Biochemist: What is the target, and where does the binder sit?

Structural biologist: It is a PD-(D/E)XK nuclease domain-containing protein, possibly just one domain of it. A 90-residue minibinder lays its first and third helices against a mostly helical surface, formed by stretches near both ends of the target chain. Every structure and binding outcome here is computed, and none is measured.

Biochemist: The target sequence is: MSSGSRANLSGKTAEHILACILKHHGFVVKPQYIAGRSIYDCELKIDLFVEGIPAFPKGLAVESKWQDVKGSVDEKLPYLVTNIKSIYPFPAVIVIHGGGTRPGAIRWLKSQVDQDKLIAVLSLEEFVSWVTRKLTLAA

The starting binder, our first baseline, is: HATEEEKELAFPEIVHVTLTALTRILNGIDRGTITEDQITDIMNDVMSKIRAIGRKYNLEDDVVEDLLDLMRRLASNLIKELRRHIAANQ

Structure prediction before any mutation:
Amino acid sequence: MSSGSRANLSGKTAEHILACILKHHGFVVKPQYIAGRSIYDCELKIDLFVEGIPAFPKGLAVESKWQDVKGSVDEKLPYLVTNIKSIYPFPAVIVIHGGGTRPGAIRWLKSQVDQDKLIAVLSLEEFVSWVTRKLTLAA
Amino acid sequence: HATEEEKELAFPEIVHVTLTALTRILNGIDRGTITEDQITDIMNDVMSKIRAIGRKYNLEDDVVEDLLDLMRRLASNLIKELRRHIAANQ
Repeated sequence: MSSGSRANLSGKTAEHILACILKHHGFVVKPQYIAGRSIYDCELKIDLFVEGIPAFPKGLAVESKWQDVKGSVDEKLPYLVTNIKSIYPFPAVIVIHGGGTRPGAIRWLKSQVDQDKLIAVLSLEEFVSWVTRKLTLAA
Repeated sequence: HATEEEKELAFPEIVHVTLTALTRILNGIDRGTITEDQITDIMNDVMSKIRAIGRKYNLEDDVVEDLLDLMRRLASNLIKELRRHIAANQ
């Protein structure tokens, strides 16, 4: 039994799980964090802002992008990346989940990783492993 | 169907079970002390525990199945990581 309609957690559930993972490692998680103004001078709200990670003394932004329907999130990804690179005073990761993100959008996002601002683009299962290893290295 | 209060309790338990197993597996990969069969067995145990937590907190069947699918993808990635580790050290 396999179905694209059942392959993915809802965006709210996925974000809740991300927060739980981060809290499990003892980090401070601030959901819907207001980080100032975007490049369009609108309120910049980060899905999860994380503090207390030794490897990221300025904090870490975790942007959770859930897409069930093609195109609705894909069109917003360049704006998110531009804000991350231009505005965020800390590194960010993007967690992409759901079946709706076009392969070309994922390839483009991964091409934008720069090891300074947008440091990773991860699936949810990749994020779980990635966070665990950062804590393991810090211990 | 689970209430928001039940979800607030269920998901931390699921995360705890998963991360405890993941830490054990990743340490085993790094030390060269774990096999593919052991990863499979540990992750099957995680999935059994997730089913039990789902029953305990009345999680919807489709939510539980989505979580089990996530665990299967995680297990697959861990096995690939083990294979890369073995190849890099030979």

How would the binder mutations lysine 7 to threonine and valine 15 to isoleucine change the interaction?

Structural biologist: They are predicted to weaken it. Both sit in helix 1. Position 7 only grazes target His16 either way. Val15 packs against target Cys20, Ile21 and His24, but isoleucine loses His24, so its extra carbon may fit poorly.

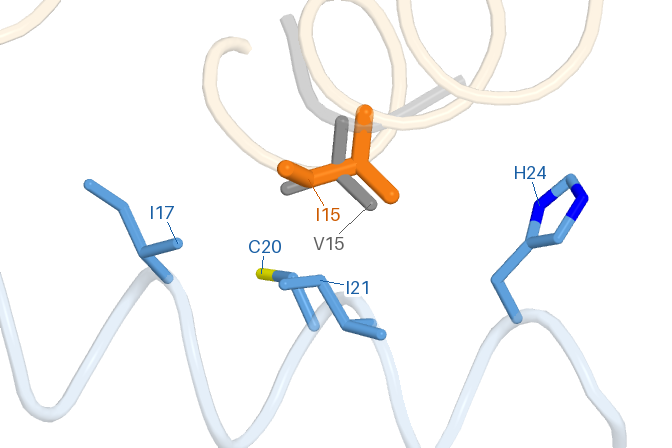
Valine 15 to isoleucine beside target Ile17, Cys20, Ile21 and His24, with the old side chain gray, the new one orange and target residues blue. Each close-up shows one of several predicted models, with close polar atoms joined by dashes; the text counts only contacts that most of the models share.

Biochemist: Evaluate proline 12 to arginine with leucine 26 to valine.

Structural biologist: Predicted affinity falls sharply. In helix 1, Pro12 rests on target Cys20, which arginine hardly reaches. Leu26 spans target Thr132 and Arg133, while the shorter valine keeps only Arg133. Binder Glu8 gains contact with target His16, apparently too little compensation.

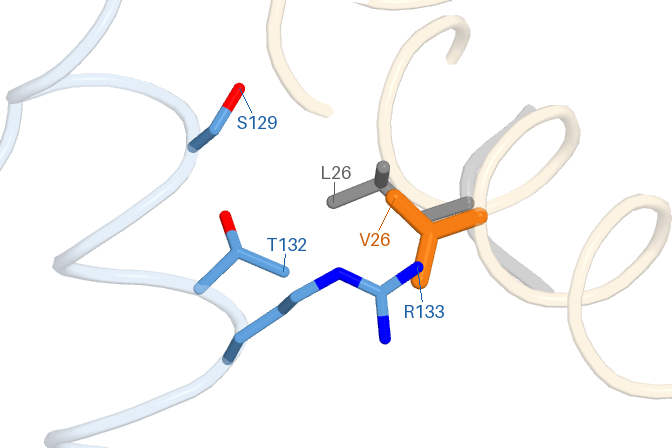
Leucine 26 to valine, with target Ser129, Thr132 and Arg133.

Biochemist: Is binding tighter or looser with proline 12 to lysine and aspartate 30 to glutamate?

Structural biologist: Much looser, by prediction. In the baseline, Pro12 meets target Cys20, and Asp30, also in helix 1, forms a salt bridge with target Arg133. The variant has no reliable placement, so I cannot say whether the longer glutamate keeps that bridge.

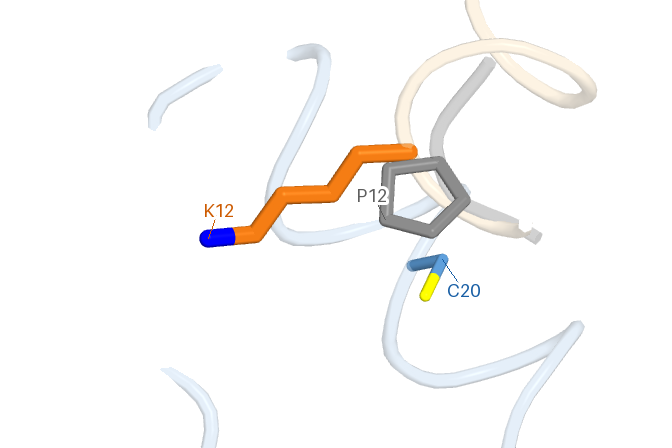
Proline 12 to lysine, with target Cys20.

Biochemist: True or false: with glutamate 65 to aspartate and leucine 74 to tryptophan, the binder no longer matches the baseline.

Structural biologist: True, it is predicted to bind far less well. Both lie in helix 3, where Glu65 has no steady contact and Leu74 brushes target Glu125, Val128 and Ser129. Tryptophan may be too bulky, but the modelled complex is too uncertain to show that.

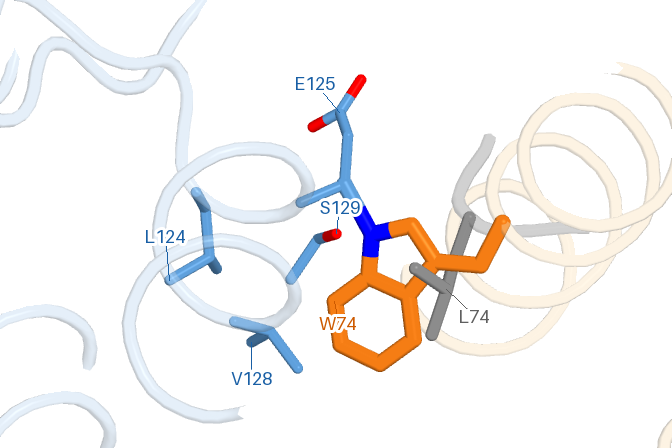
Leucine 74 to tryptophan, with target Leu124, Glu125, Val128 and Ser129.

Biochemist: Are leucine 74 to isoleucine and glutamate 81 to methionine beneficial, detrimental or neutral?

Structural biologist: Detrimental, in the prediction. Ile74 packs more closely on target Glu125 and Val128. However, neutral Met81 in helix 3 gives up glutamate's salt bridge to target Arg133, and binder Arg73 loses its bridge to target Glu125. Those losses plausibly outweigh the packing.

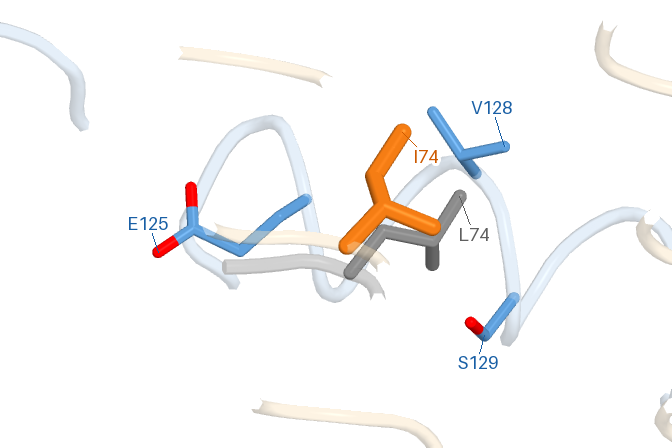
Leucine 74 to isoleucine, with target Glu125, Val128 and Ser129.

Biochemist: What do you expect from threonine 23 to valine with asparagine 77 to glutamate?

Structural biologist: Binding is likely to be badly impaired. Position 23, in helix 1, still only skims target Thr132, and now Leu137 too. Asn77, in helix 3, lightly touches target Glu125 and Glu126. Glutamate puts a negative charge close to Glu126, suggesting repulsion.

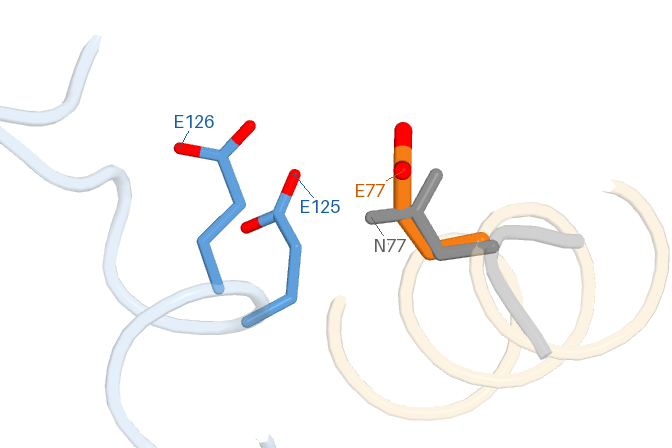
Asparagine 77 to glutamate, with target Glu125 and Glu126.

Biochemist: How would aspartate 30 to threonine and leucine 70 to tyrosine affect the interaction?

Structural biologist: They are expected to weaken it greatly. Threonine lacks the charge that pairs Asp30 with target Arg133. Leu70, in helix 3, packs on target Leu124 and Glu125, and tyrosine adds a ring and a hydroxyl there. With no dependable binding arrangement, the new contacts are unknown.

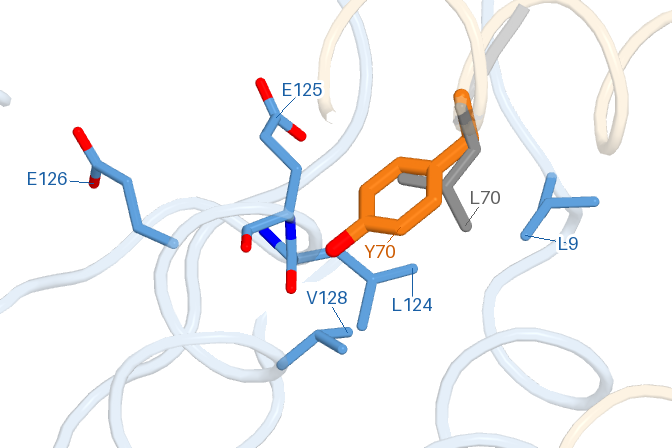
Leucine 70 to tyrosine, with the variant laid onto the baseline's pose beside target Leu9, Leu124, Glu125, Glu126 and Val128.

Biochemist: Assess proline 12 to methionine with arginine 73 to lysine.

Structural biologist: Computed affinity decreases. Met12 scarcely meets target Cys20, although binder Glu8 gains target His16. In helix 3, Lys73 still lies against target Glu125 but loses the salt bridge. Positive charge alone seems insufficient; arginine's reach and broad guanidinium group may matter.

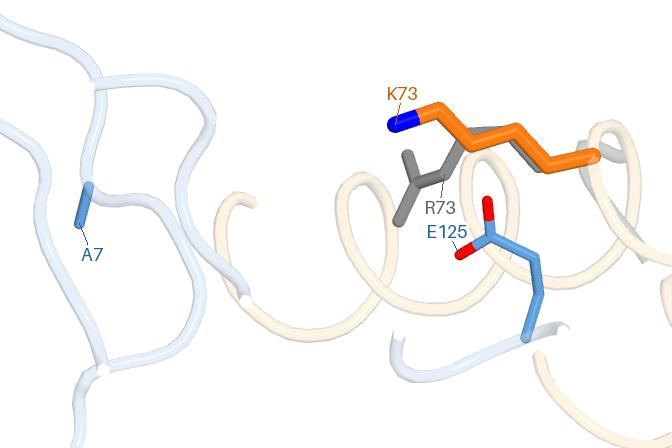
Arginine 73 to lysine, with target Ala7 and Glu125.

Biochemist: Does leucine 67 to tyrosine with arginine 73 to serine tighten or loosen binding?

Structural biologist: The pair is predicted to loosen it considerably. Leu67, in helix 3, only grazes target Ile17, and tyrosine needs more room. Serine is too short and uncharged to replace Arg73 against target Glu125. The variant cannot be placed confidently, so neither explanation is confirmed.

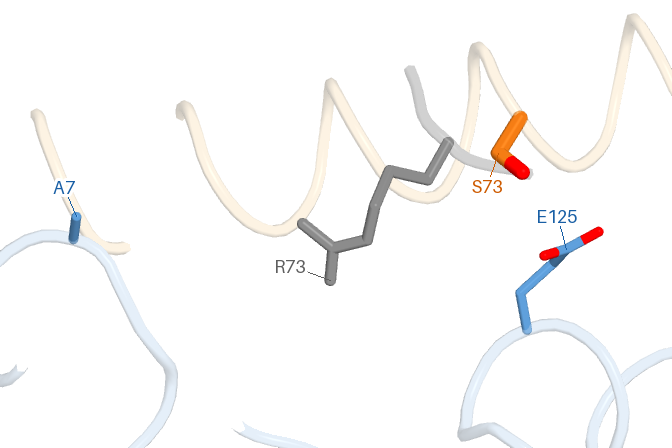
Arginine 73 to serine, with target Ala7 and Glu125.

Biochemist: True or false: phenylalanine 11 to tyrosine with leucine 22 to lysine binds less well than the baseline.

Structural biologist: True, and by a wide predicted margin. In helix 1, Tyr11 keeps phenylalanine's contacts with target Thr13 and His16 and adds Ile17. Lys22 stays on target Val128 but trades Thr132 for Ser129. Binder Val15 and Leu74 also gain packing, so contacts alone don't explain the drop. Burying lysine's charge against a valine may be costly.

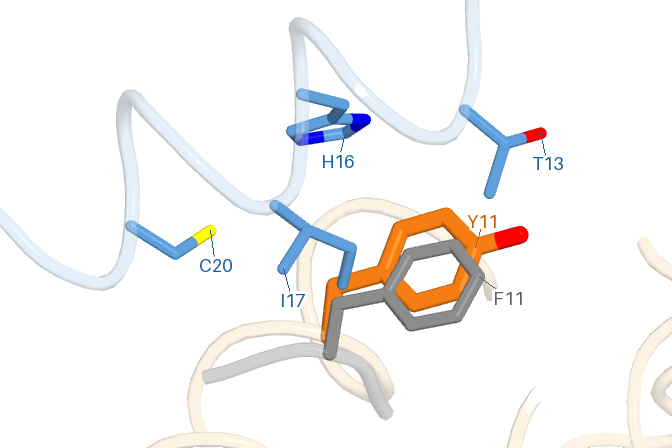
Phenylalanine 11 to tyrosine, with target Thr13, His16, Ile17 and Cys20.

Biochemist: Which label fits aspartate 66 to tyrosine with arginine 73 to asparagine: beneficial, detrimental or neutral?

Structural biologist: Strongly detrimental, as modelled. Binder Asp66, in helix 3, has no steady partner, whereas tyrosine reaches target Leu9 and Trp66. Asn73 packs against target Glu125 and hydrogen-bonds to it, but the salt bridge is gone. A neutral hydrogen bond may be a poor substitute.

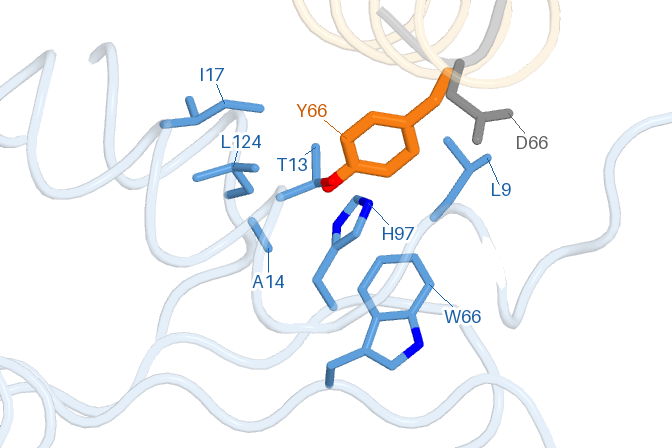
Aspartate 66 to tyrosine, with target residues including Leu9, Ile17, Trp66 and Leu124.

Biochemist: What is the expected outcome of leucine 22 to alanine with aspartate 66 to alanine?

Structural biologist: Binding is likely improved, and this variant becomes the baseline. Ala22 gives up leucine's packing on target Val128 and Thr132, merely brushing Val128. Ala66 settles against the target loop at Ala7, Asn8 and Leu9, and binder Leu74 now packs on target Val128. Smaller, uncharged side chains may let helix 3 sit closer, though neither mutation is tested alone.

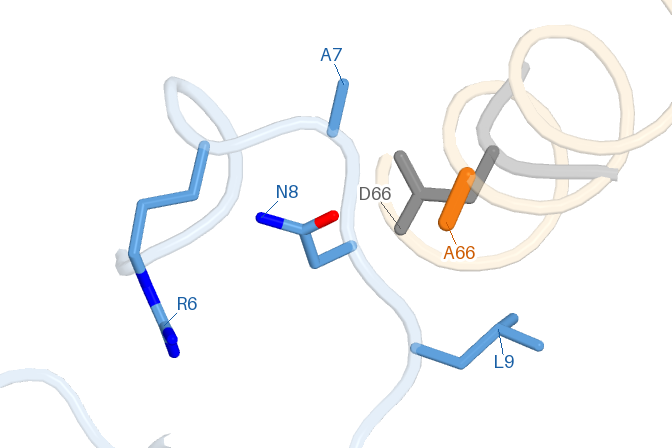
Aspartate 66 to alanine, with target Arg6, Ala7, Asn8 and Leu9.

Biochemist: How would leucine 26 to methionine and glutamate 81 to tyrosine alter the interaction from there?

Structural biologist: They are predicted to weaken it. Met26 keeps target Thr132 but swaps Arg133 for Ser129. Tyr81 lies against target Arg133 without glutamate's salt bridge. A new bridge from binder Glu4 to target Lys12 apparently does not repay the poorer hold on Arg133.

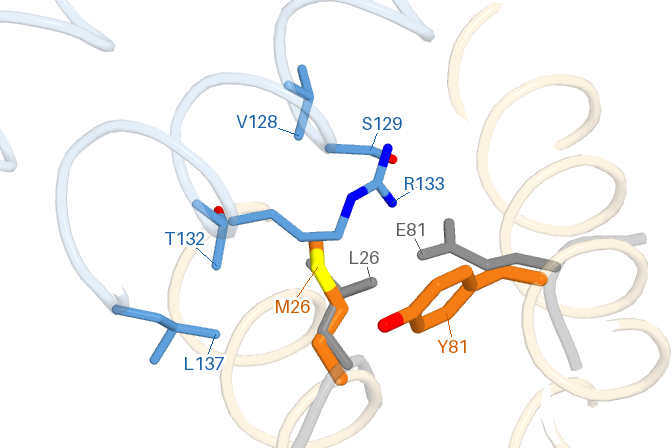
Leucine 26 to methionine and glutamate 81 to tyrosine, with target Val128, Ser129, Thr132, Arg133 and Leu137.

Biochemist: Evaluate phenylalanine 11 to threonine with aspartate 30 to glutamine.

Structural biologist: Predicted affinity drops steeply. Thr11 keeps target His16 and gains Ile17 and Cys20 but loses Thr13, while binder Pro12 leaves Cys20. Neutral Gln30 forms no bridge to target Arg133. Binder Glu8 meets target His16 and binder Asn77 hydrogen-bonds to target Ser129, yet losing the ring and the charge probably costs more.

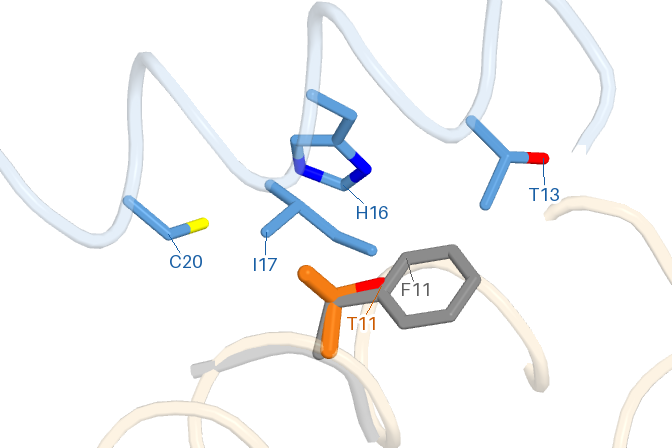
Phenylalanine 11 to threonine, with target Thr13, His16, Ile17 and Cys20.

Biochemist: Is binding tighter or looser with leucine 19 to isoleucine and arginine 73 to valine?

Structural biologist: Far looser, according to the prediction. Leu19, in helix 1, covers target Ile21 and His24; isoleucine, which branches nearer the backbone, keeps only His24. Val73 touches target Glu125 but cannot pair with its charge. Either loss could contribute.

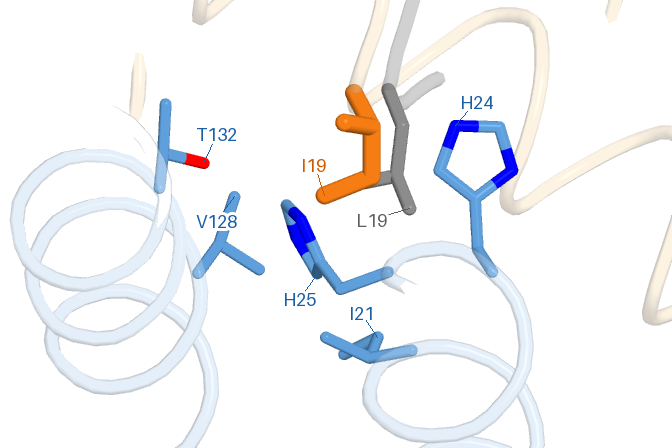
Leucine 19 to isoleucine, with target Ile21, His24, His25, Val128 and Thr132.

Biochemist: True or false: leucine 70 to phenylalanine with asparagine 77 to leucine falls short of the baseline.

Structural biologist: False, it is predicted to bind better, and both mutations are kept. Phe70 retains target Leu124 and Glu125 and adds Val128. Leu77 packs on target Glu125 and Glu126, which asparagine only skimmed, probably using their carbon chains without glutamate's repulsion. The earlier tyrosine at 70 came with the loss of Asp30, so that result need not count against a ring here.

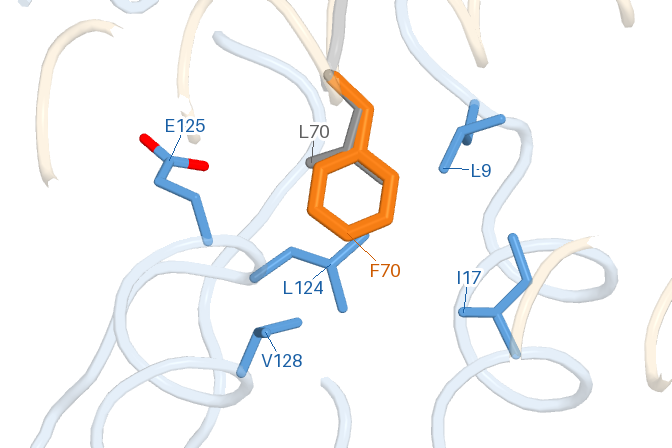
Leucine 70 to phenylalanine, with target Leu9, Ile17, Leu124, Glu125 and Val128.

Biochemist: Which design is best overall?

Structural biologist: That last variant, carrying Ala22, Ala66, Phe70 and Leu77. It is predicted to bind far better than the starting binder, with a confidently modelled interface.

Its sequence is: HATEEEKELAFPEIVHVTLTAATRILNGIDRGTITEDQITDIMNDVMSKIRAIGRKYNLEDDVVEALLDFMRRLASLLIKELRRHIAANQ

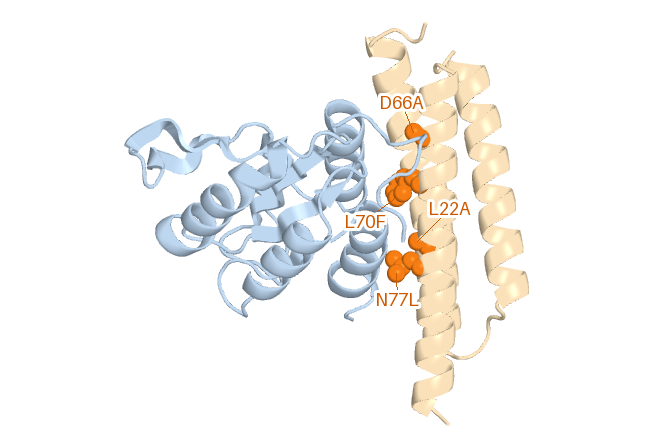
The final complex, with the target pale blue, the binder pale orange and side chains that differ from the start as orange spheres.

Biochemist: So what does this target want from a binder?

Structural biologist: The predictions favor close nonpolar packing supported by salt bridges. On binder helix 1, they favor aromatic Phe11 on target Thr13 and His16, compact Pro12 on Cys20, Val15 on Cys20 and Ile21, Leu19 on Ile21 and His24, and Leu26 on Thr132 and Arg133. On helix 3, they favor small Ala66 against the target's Ala7 to Leu9 loop, with hydrophobic Phe70, Leu74 and Leu77 across the target surface from Leu124 to Val128. Binder position 22 tolerates alanine.

For charge, they favor binder Arg73 opposite target Glu125, and binder Asp30 and Glu81 opposite target Arg133. Every variant replacing one of these three, or Pro12, is predicted to bind less well. Mutations always come in pairs, so individual blame is an inference, but the predictions also argue against lysine at binder position 22, tryptophan at 74, and a negative charge at 77 beside the target's glutamates.